# Side-chain swaps in a minibinder for a HAD family hydrolase

The target is a HAD family hydrolase from Rhodobacterales, or possibly one domain of it.

Target sequence: MTHPLRAILWDMDGTLIDSEPAHEAAFFSALTEAGLTVPEGLHAELLGASGDTVFAALRRTTETAMTLTQWTDLKHRHFERHARAITRLETAALAEQLAARGVPMALVSNSTADEVTFCLRATGLDTLLTTVVTRGDVANGKPAPDGYLLAAQRLGVAPGDCIVIEDSRTGATAGHAAKMQVIYHPQVPDARPLPGAQYLAPGLPIAPLIEAFLGTPALT

Starting binder, 86 residues: MSEKEKQTEIERELVELILKSTAIAQGLLDEEMDKKIKEAADAFAKLSDEEMREIKEELYKPPSSEEEFYETVKKVLDKLLEEAKK

Predicted complex (target, then binder):
Amino acid sequence: MTHPLRAILWDMDGTLIDSEPAHEAAFFSALTEAGLTVPEGLHAELLGASGDTVFAALRRTTETAMTLTQWTDLKHRHFERHARAITRLETAALAEQLAARGVPMALVSNSTADEVTFCLRATGLDTLLTTVVTRGDVANGKPAPDGYLLAAQRLGVAPGDCIVIEDSRTGATAGHAAKMQVIYHPQVPDARPLPGAQYLAPGLPIAPLIEAFLGTPALT
Amino acid sequence: MSEKEKQTEIERELVELILKSTAIAQGLLDEEMDKKIKEAADAFAKLSDEEMREIKEELYKPPSSEEEFYETVKKVLDKLLEEAKK
């Protein structure tokens, strides 16, 4: 009797790549081009927030006449200029090894399709992660399960045969809501375990957890 | 290495990793704790298949709270350290 295929569903930012330095650099260089000044610490308060939330805060604090679309286009242009600040995390090498073994994989991100495409090309992951679900593909982003469920559907793999790799509580919550196994592997040292997810502290290797998942027969 | 030996080594590594990850989250990892964790993982690798299954079921069970997670991992660590004395 053949076993069902098991799939790995990857978050992008904080899991496969580190894009936060590029996002921060882009935020400030876009402000400079726009001639805007924000209160000290605003970006730090908004770490991980959606572009809409960041723009709402910008509008409240600067009196800018820019629309969300104008800001988003400006910030994205600056983000592309900071591509050298986008780096691969150790998990990217593991993803390459798993792809070479024929393990089904998908990427699930709350970022826009344009941003995801750019990041994957900038880090050389674009030919590896060809099943991609972005914010625009679903009605509800993380922490809703919509993206992870769509990714599993596109791979033809039941949710019970999927494992989610996430660095954020929001994304880990999305994977748990999708009825999938979740490894919550944050990059910040003061993070704490989250109900519904297997916690892996920063700096520890993820491969043993993934190999254990792949070596266990699927329970569907 | 046989397939069973490879699987046992993967599972030993997993147990060590879960115990270490938990100790880090609690701010409890030091040289003494790291030594205990390695000893516990080695003891796990020598258990019967039934005993291994029981421990894996405890560790794979999604916790309902942070406190429950810590209590479960501590219980498993203490059990494995007791096995290591045999």

The site lies near the target's C-terminus, along a loop from Ala191 to Pro205 and a helical stretch from Pro208 to Gly215. All structures and changes in binding described here are computed, not measured. Each trial alters the baseline, the best design so far.

## Trial 1: Ala25 to Leu, Phe69 to Tyr

Problem: The binder's Ala25 (helix 1) rests on the target's Pro193 and Tyr199, and Phe69 (helix 4) also meets Pro193. Does swapping them for leucine and tyrosine enhance predicted binding?

Solution: No, it greatly reduces predicted binding, and no reliable complex emerges. The added bulk or hydroxyl may crowd Pro193, but the two effects cannot be separated.

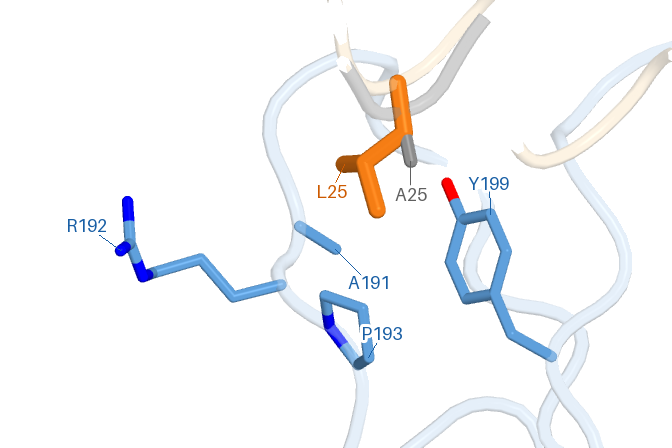
Ala25 to Leu near the target's Pro193 and Tyr199, with the old side chain gray, the new one orange and target residues blue. Only one of the repeated predictions is pictured each time, with dashes for its possible hydrogen bonds; the text counts only contacts that most of the models share.

## Trial 2: Ser21 to Leu

Problem: The binder's Ser21, in helix 1, hydrogen-bonds to the backbone of the target's Tyr199 and Ala201. Is leucine good or bad for predicted binding?

Solution: Very bad, with no dependable placement on the target. Leucine lacks the hydroxyl and is probably too large to sit so close to the loop.

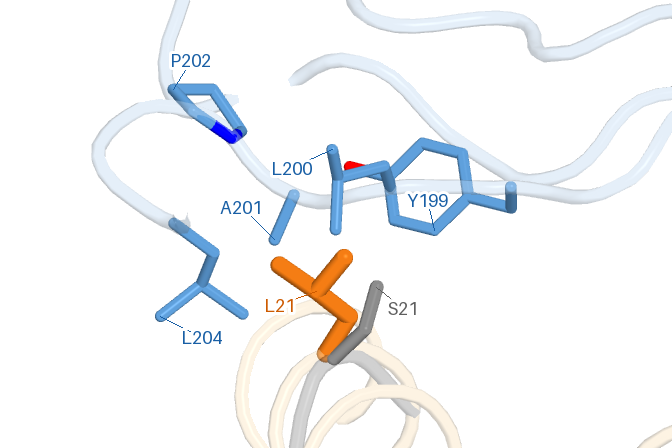
Ser21 to Leu, overlaid on the baseline pose, beside the target's Tyr199 to Pro202.

## Trial 3: Lys20 to Gln

Problem: The binder's Lys20, in helix 1, lies against the target's Leu204. With glutamine there, is the binder expected to attach better?

Solution: No, it is expected to attach less well. Gln20 only grazes Leu204, and the binder's Ser21 trades its Tyr199 hydrogen bond for packing against Tyr199 and Ala201. Lysine's longer hydrocarbon stem probably covers Leu204 better.

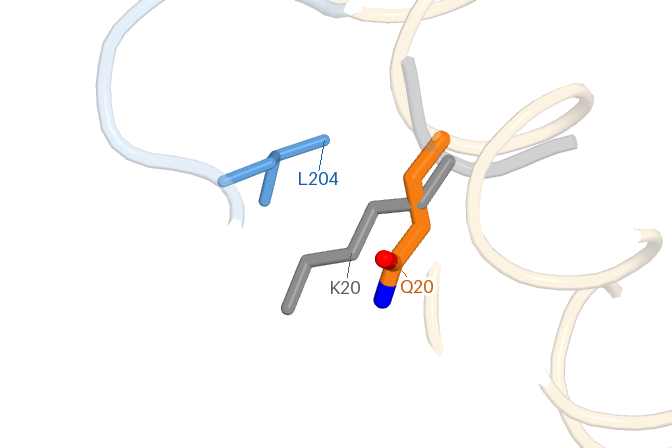
Lys20 to Gln beside the target's Leu204.

## Trial 4: Ile10 to His, Leu17 to Trp

Problem: In binder helix 1, Ile10 has no steady contact, while Leu17 nestles among the target's Leu200, Leu204, Pro205, Pro208 and Leu209. Do histidine and tryptophan, respectively, enhance predicted binding?

Solution: No, predicted binding falls sharply, and the pose becomes uncertain. Tryptophan plausibly overfills a hydrophobic patch that suits leucine, though His10 may contribute.

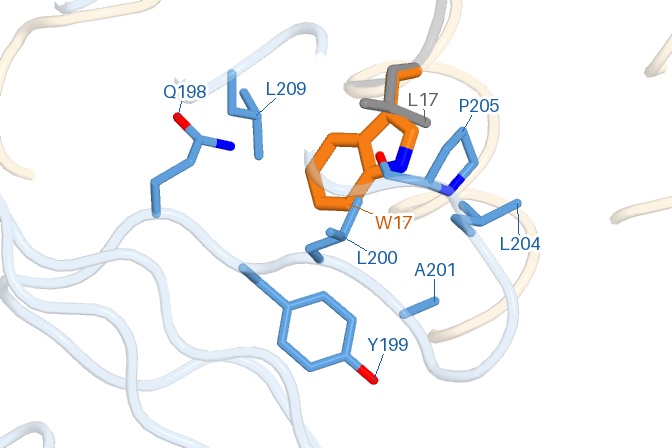
Leu17 to Trp, overlaid on the baseline pose, near the target's Leu200, Leu204, Pro205 and Leu209.

## Trial 5: Leu14 to Glu, Glu66 to Gln

Problem: The binder's Leu14 (helix 1) touches the target's Leu209. Its Glu66 (helix 4) meets Pro193 and forms a salt bridge with Arg192. Are these swaps good or bad for predicted binding?

Solution: Very bad, leaving no credible pose. One puts a charge against a hydrophobic residue and the other neutralizes half of an ion pair. Either could be responsible.

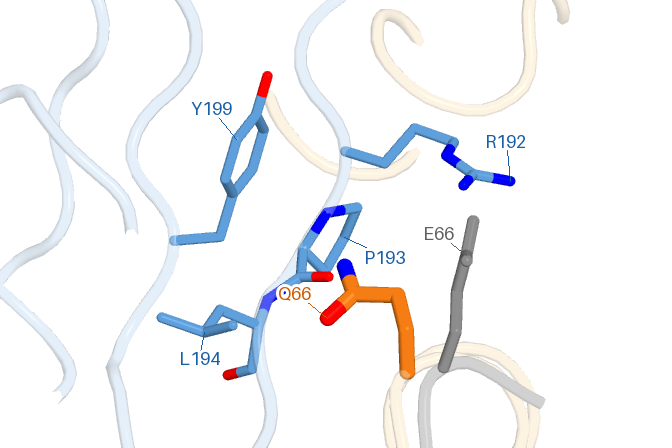
Glu66 to Gln, overlaid on the baseline pose, near the target's Arg192 and Pro193.

## Trial 6: Glu13 to Pro, Ile24 to Leu

Problem: In binder helix 1, Glu13 touches the target's Pro208, and Ile24 covers Ala201 and Leu204. With proline and leucine in their places, should the binder attach better?

Solution: No, it is predicted to attach about as before, so the baseline stays. Leu24 keeps isoleucine's partners, as befits a similar hydrophobic side chain. Pro13 loses steady contact, suggesting that the Pro208 contact matters little, although proline ordinarily strains a helix.

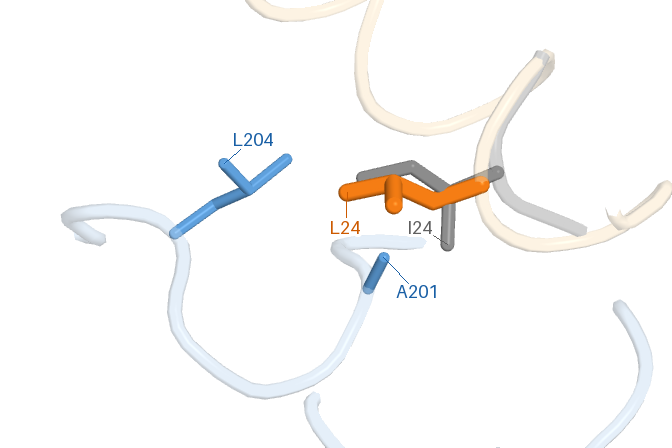
Ile24 to Leu beside the target's Ala201 and Leu204.

## Trial 7: Ser21 to Trp

Problem: The binder's Ser21 bonds to the target backbone at Tyr199 and Ala201. Does tryptophan enhance predicted binding?

Solution: No, it reduces it severely, and the model cannot place the binder reliably. The large indole probably has no room and cannot reproduce serine's short-range hydrogen bonds.

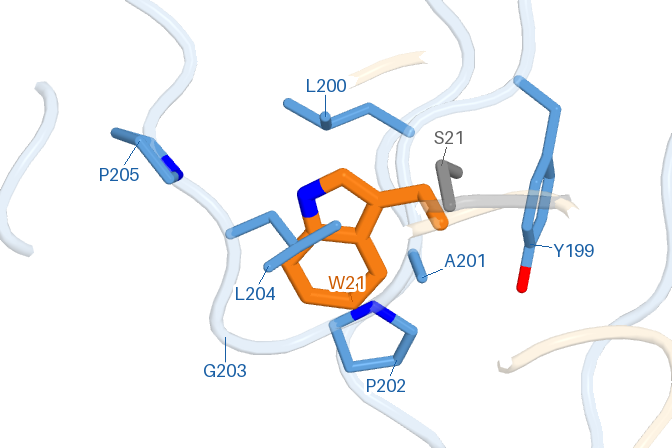
Ser21 to Trp, overlaid on the baseline pose, against the target's Tyr199 to Pro205.

## Trial 8: Ser21 to Gly

Problem: Glycine removes the side chain of the binder's Ser21, which faces the target's Tyr199 and Ala201. Is that good or bad for predicted binding?

Solution: Very bad, again without a trustworthy pose. Crowding cannot explain this result, so the missing hydroxyl is the likely common thread. Glycine may also loosen the helix.

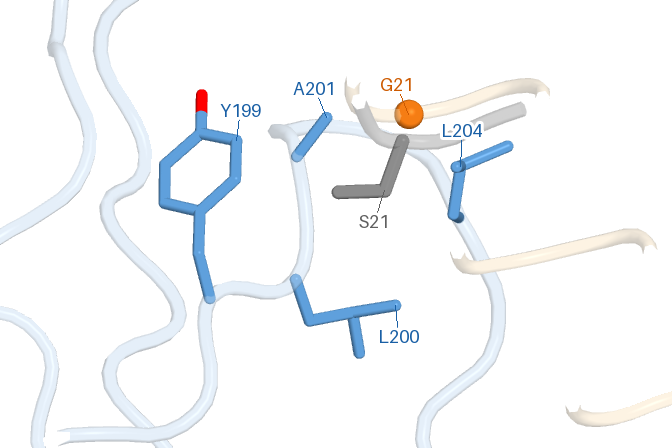
Ser21 to Gly near the target's Tyr199, Leu200 and Ala201.

## Trial 9: Ile10 to Leu, Lys20 to Arg

Problem: The binder's Ile10 has no lasting contact, and Lys20 leans on the target's Leu204. After swaps to leucine and arginine, is the binder expected to attach better?

Solution: No, about as before. Leu10 finds no steady partner either, and Arg20 keeps the Leu204 contact. Taken with the glutamine result, this suggests that position 20 favors length, positive charge or both.

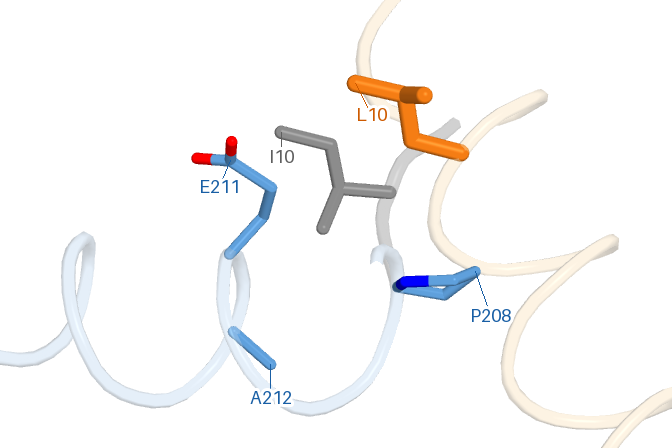
Ile10 to Leu near the target's Pro208, Glu211 and Ala212.

## Trial 10: Glu66 to Gln

Problem: The binder's Glu66 pairs with the target's Arg192 and touches Pro193. Does glutamine alone enhance predicted binding?

Solution: No, predicted binding drops steeply, and no convincing complex forms. Glutamine keeps the size but loses the charge, which points to the salt bridge as an anchor. This swap could account for trial 5 by itself, leaving the effect of Leu14 to Glu unknown.

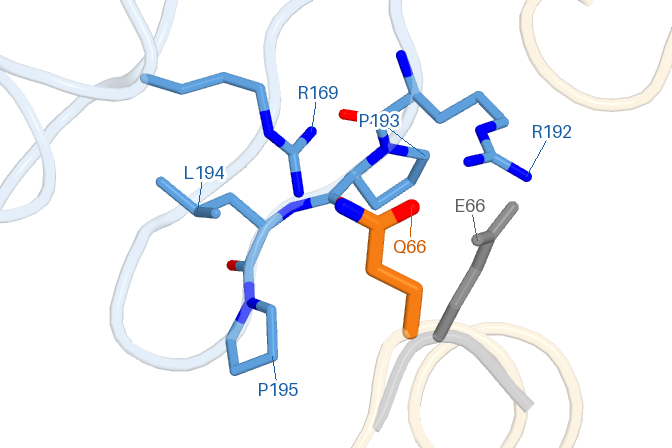
Glu66 to Gln, overlaid on the baseline pose, near the target's Arg169, Arg192 and Pro193.

## Trial 11: Glu9 to Lys, Glu58 to Ile

Problem: Neither the binder's Glu9 (helix 1) nor its Glu58 (helix 3) steadily touches the target. Are lysine and isoleucine, respectively, good or bad for predicted binding?

Solution: Good, and both enter the baseline. Neither new residue makes steady contact. Elsewhere, the binder's Leu14 gains the target's Phe213, Ala25 leaves Tyr199, and Ser21 exchanges its Tyr199 hydrogen bond for packing on Tyr199 and Ala201. These shifts do not clearly explain the gain. Removing two negative charges may help indirectly, but neither swap can be credited alone.

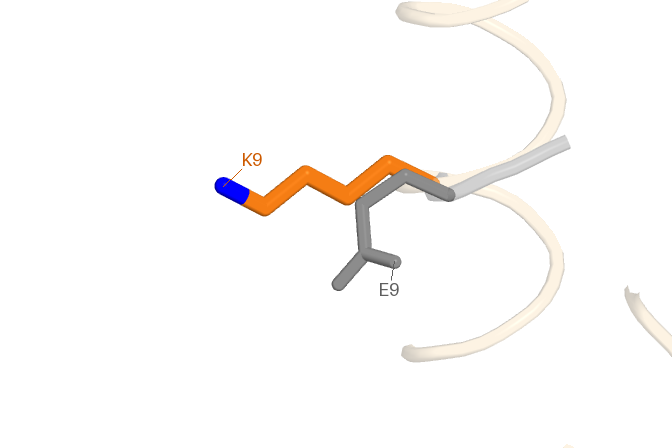
Glu9 to Lys, with no target residue close enough to draw.

## Trial 12: Thr22 to Ala

Problem: The binder's Thr22, in helix 1, has no steady target partner. With alanine there, should the binder attach better?

Solution: Yes, it is predicted to attach better, and Ala22 joins the baseline, though it makes no steady contact either. The binder's Leu17 picks up the target's Leu209, while Leu14 loses Ala212 and Phe213, and Tyr60 loses Phe213. The contacts offer no clear explanation. Alanine favors helices more than threonine does, so it may steady the segment carrying Ser21.

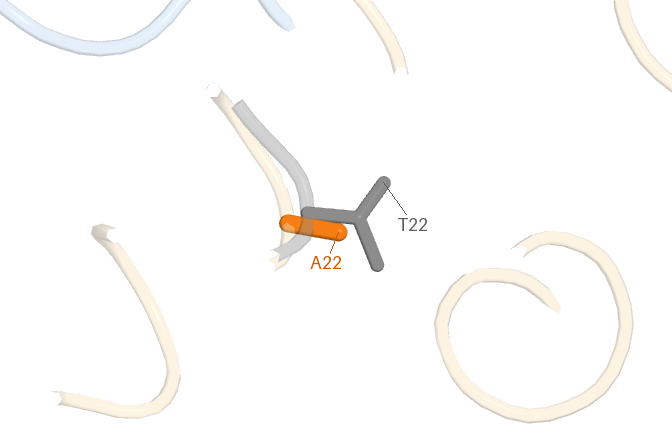
Thr22 to Ala, with no target residue near enough to show.

## Trial 13: Ser21 to Met

Problem: The binder's Ser21 now sits against the target's Tyr199, Leu200 and Ala201, hydrogen-bonding to the Ala201 backbone. Does methionine enhance predicted binding?

Solution: No, it greatly reduces it, and the pose is unreliable. Flexibility apparently cannot compensate for the missing hydroxyl, which leucine, tryptophan and glycine also lack.

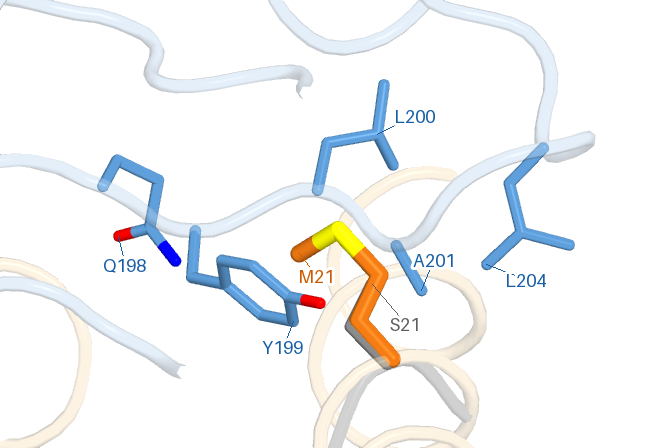
Ser21 to Met, overlaid on the baseline pose, beside the target's Gln198 to Ala201.

## Trial 14: Gln7 to Met, Leu59 to Gly

Problem: The binder's Gln7 (helix 1) just brushes the target's Gly215, and Leu59 (helix 3) brushes Gln198. Are methionine and glycine, respectively, good or bad for predicted binding?

Solution: Very bad, with no well-defined complex. Such marginal contacts hardly explain the loss. Glycine may destabilize helix 3 or the binder's core, though this pair cannot isolate the cause.

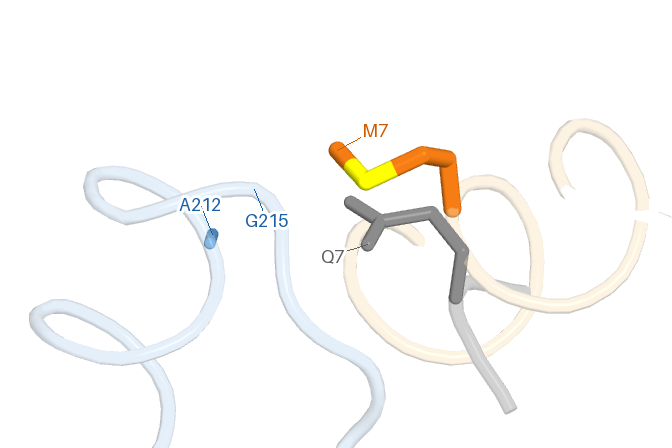
Gln7 to Met near the target's Ala212 and Gly215.

## Trial 15: Pro62 to Asp

Problem: The binder's Pro62, in the loop before helix 4, rests on the target's Gly196 and Ala197. Is the binder expected to attach better with aspartate?

Solution: No, it is expected to attach less well. Asp62 touches Gly196 and hydrogen-bonds to its backbone, but loses Ala197. The new bond probably does not repay the loss of proline's rigidity and nonpolar surface.

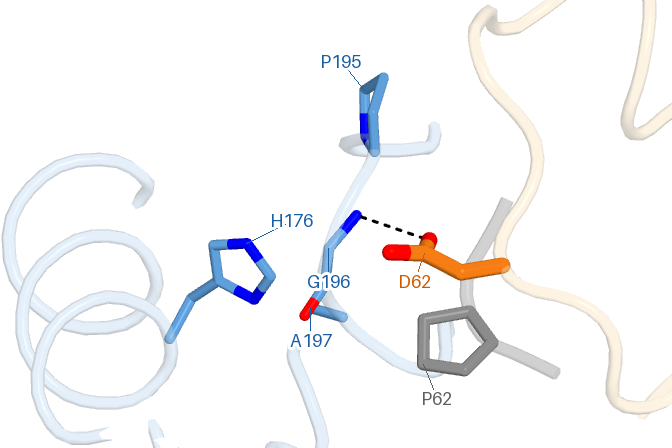
Pro62 to Asp beside the target's Gly196 and Ala197.

## Trial 16: Gln7 to Met, Phe69 to Leu

Problem: The binder's Gln7 skims the target's Gly215, while Phe69 lies on Pro193 and Tyr199. Do methionine and leucine, respectively, enhance predicted binding?

Solution: No, predicted binding is essentially unaltered, and the baseline stays. Met7 settles against Ala212 and Gly215, while Leu69 keeps Pro193 but loses Tyr199, so a gain and a loss may cancel. Since Met7 is tolerated here, Gly59 is the likelier cause in trial 14.

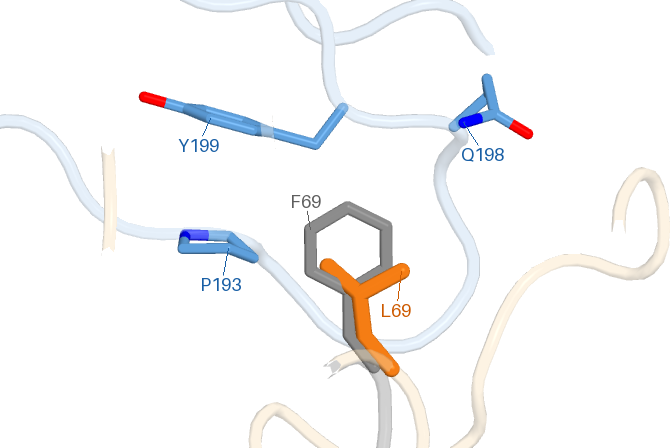
Phe69 to Leu near the target's Pro193 and Tyr199.

## The resulting design

The best design comes from trial 12 and carries Glu9 to Lys, Thr22 to Ala and Glu58 to Ile. Its interface is confidently modelled, and its predicted binding is far better than the starting design's.

Final sequence: MSEKEKQTKIERELVELILKSAAIAQGLLDEEMDKKIKEAADAFAKLSDEEMREIKEILYKPPSSEEEFYETVKKVLDKLLEEAKK

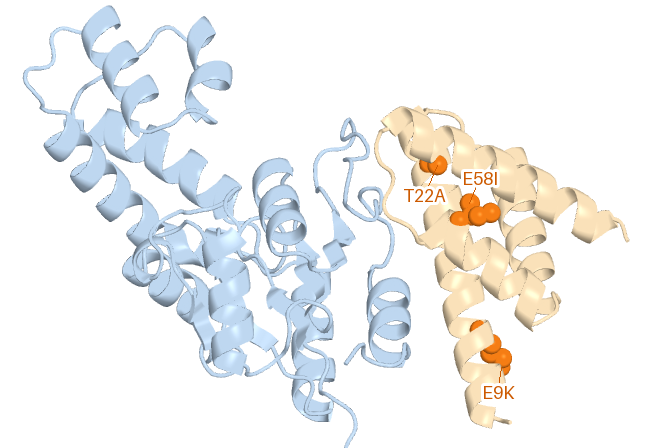
The final complex, with the target pale blue, the binder pale orange and the side chains that differ from the start as orange spheres.

## What this target wants

The predictions favor two polar anchors on the binder: a small hydroxyl at Ser21 for the target's Ala201 backbone, and a negative charge at Glu66 for Arg192.

Around them, the favored design uses moderate hydrophobic side chains. The binder's Leu14 meets the target's Leu209, Leu17 fills the patch from Leu204 to Leu209, and isoleucine or leucine at 24 covers Ala201 and Leu204. Lysine or arginine at 20 also reaches Leu204. The binder's Ala25, Phe69 and Tyr70 surround the target's Pro193, while Pro62 and the backbone of Pro63 hold Gly196.

The predictions argue against replacing Ser21, neutralizing Glu66, or using glutamine at 20 or aspartate at 62. Bulk at 17 or 25 and glycine at 59 are suspect, though tested only in pairs. All the retained swaps lie outside steady contact with the target, so the predictions favor preserving the contact residues and refining the helices that support them.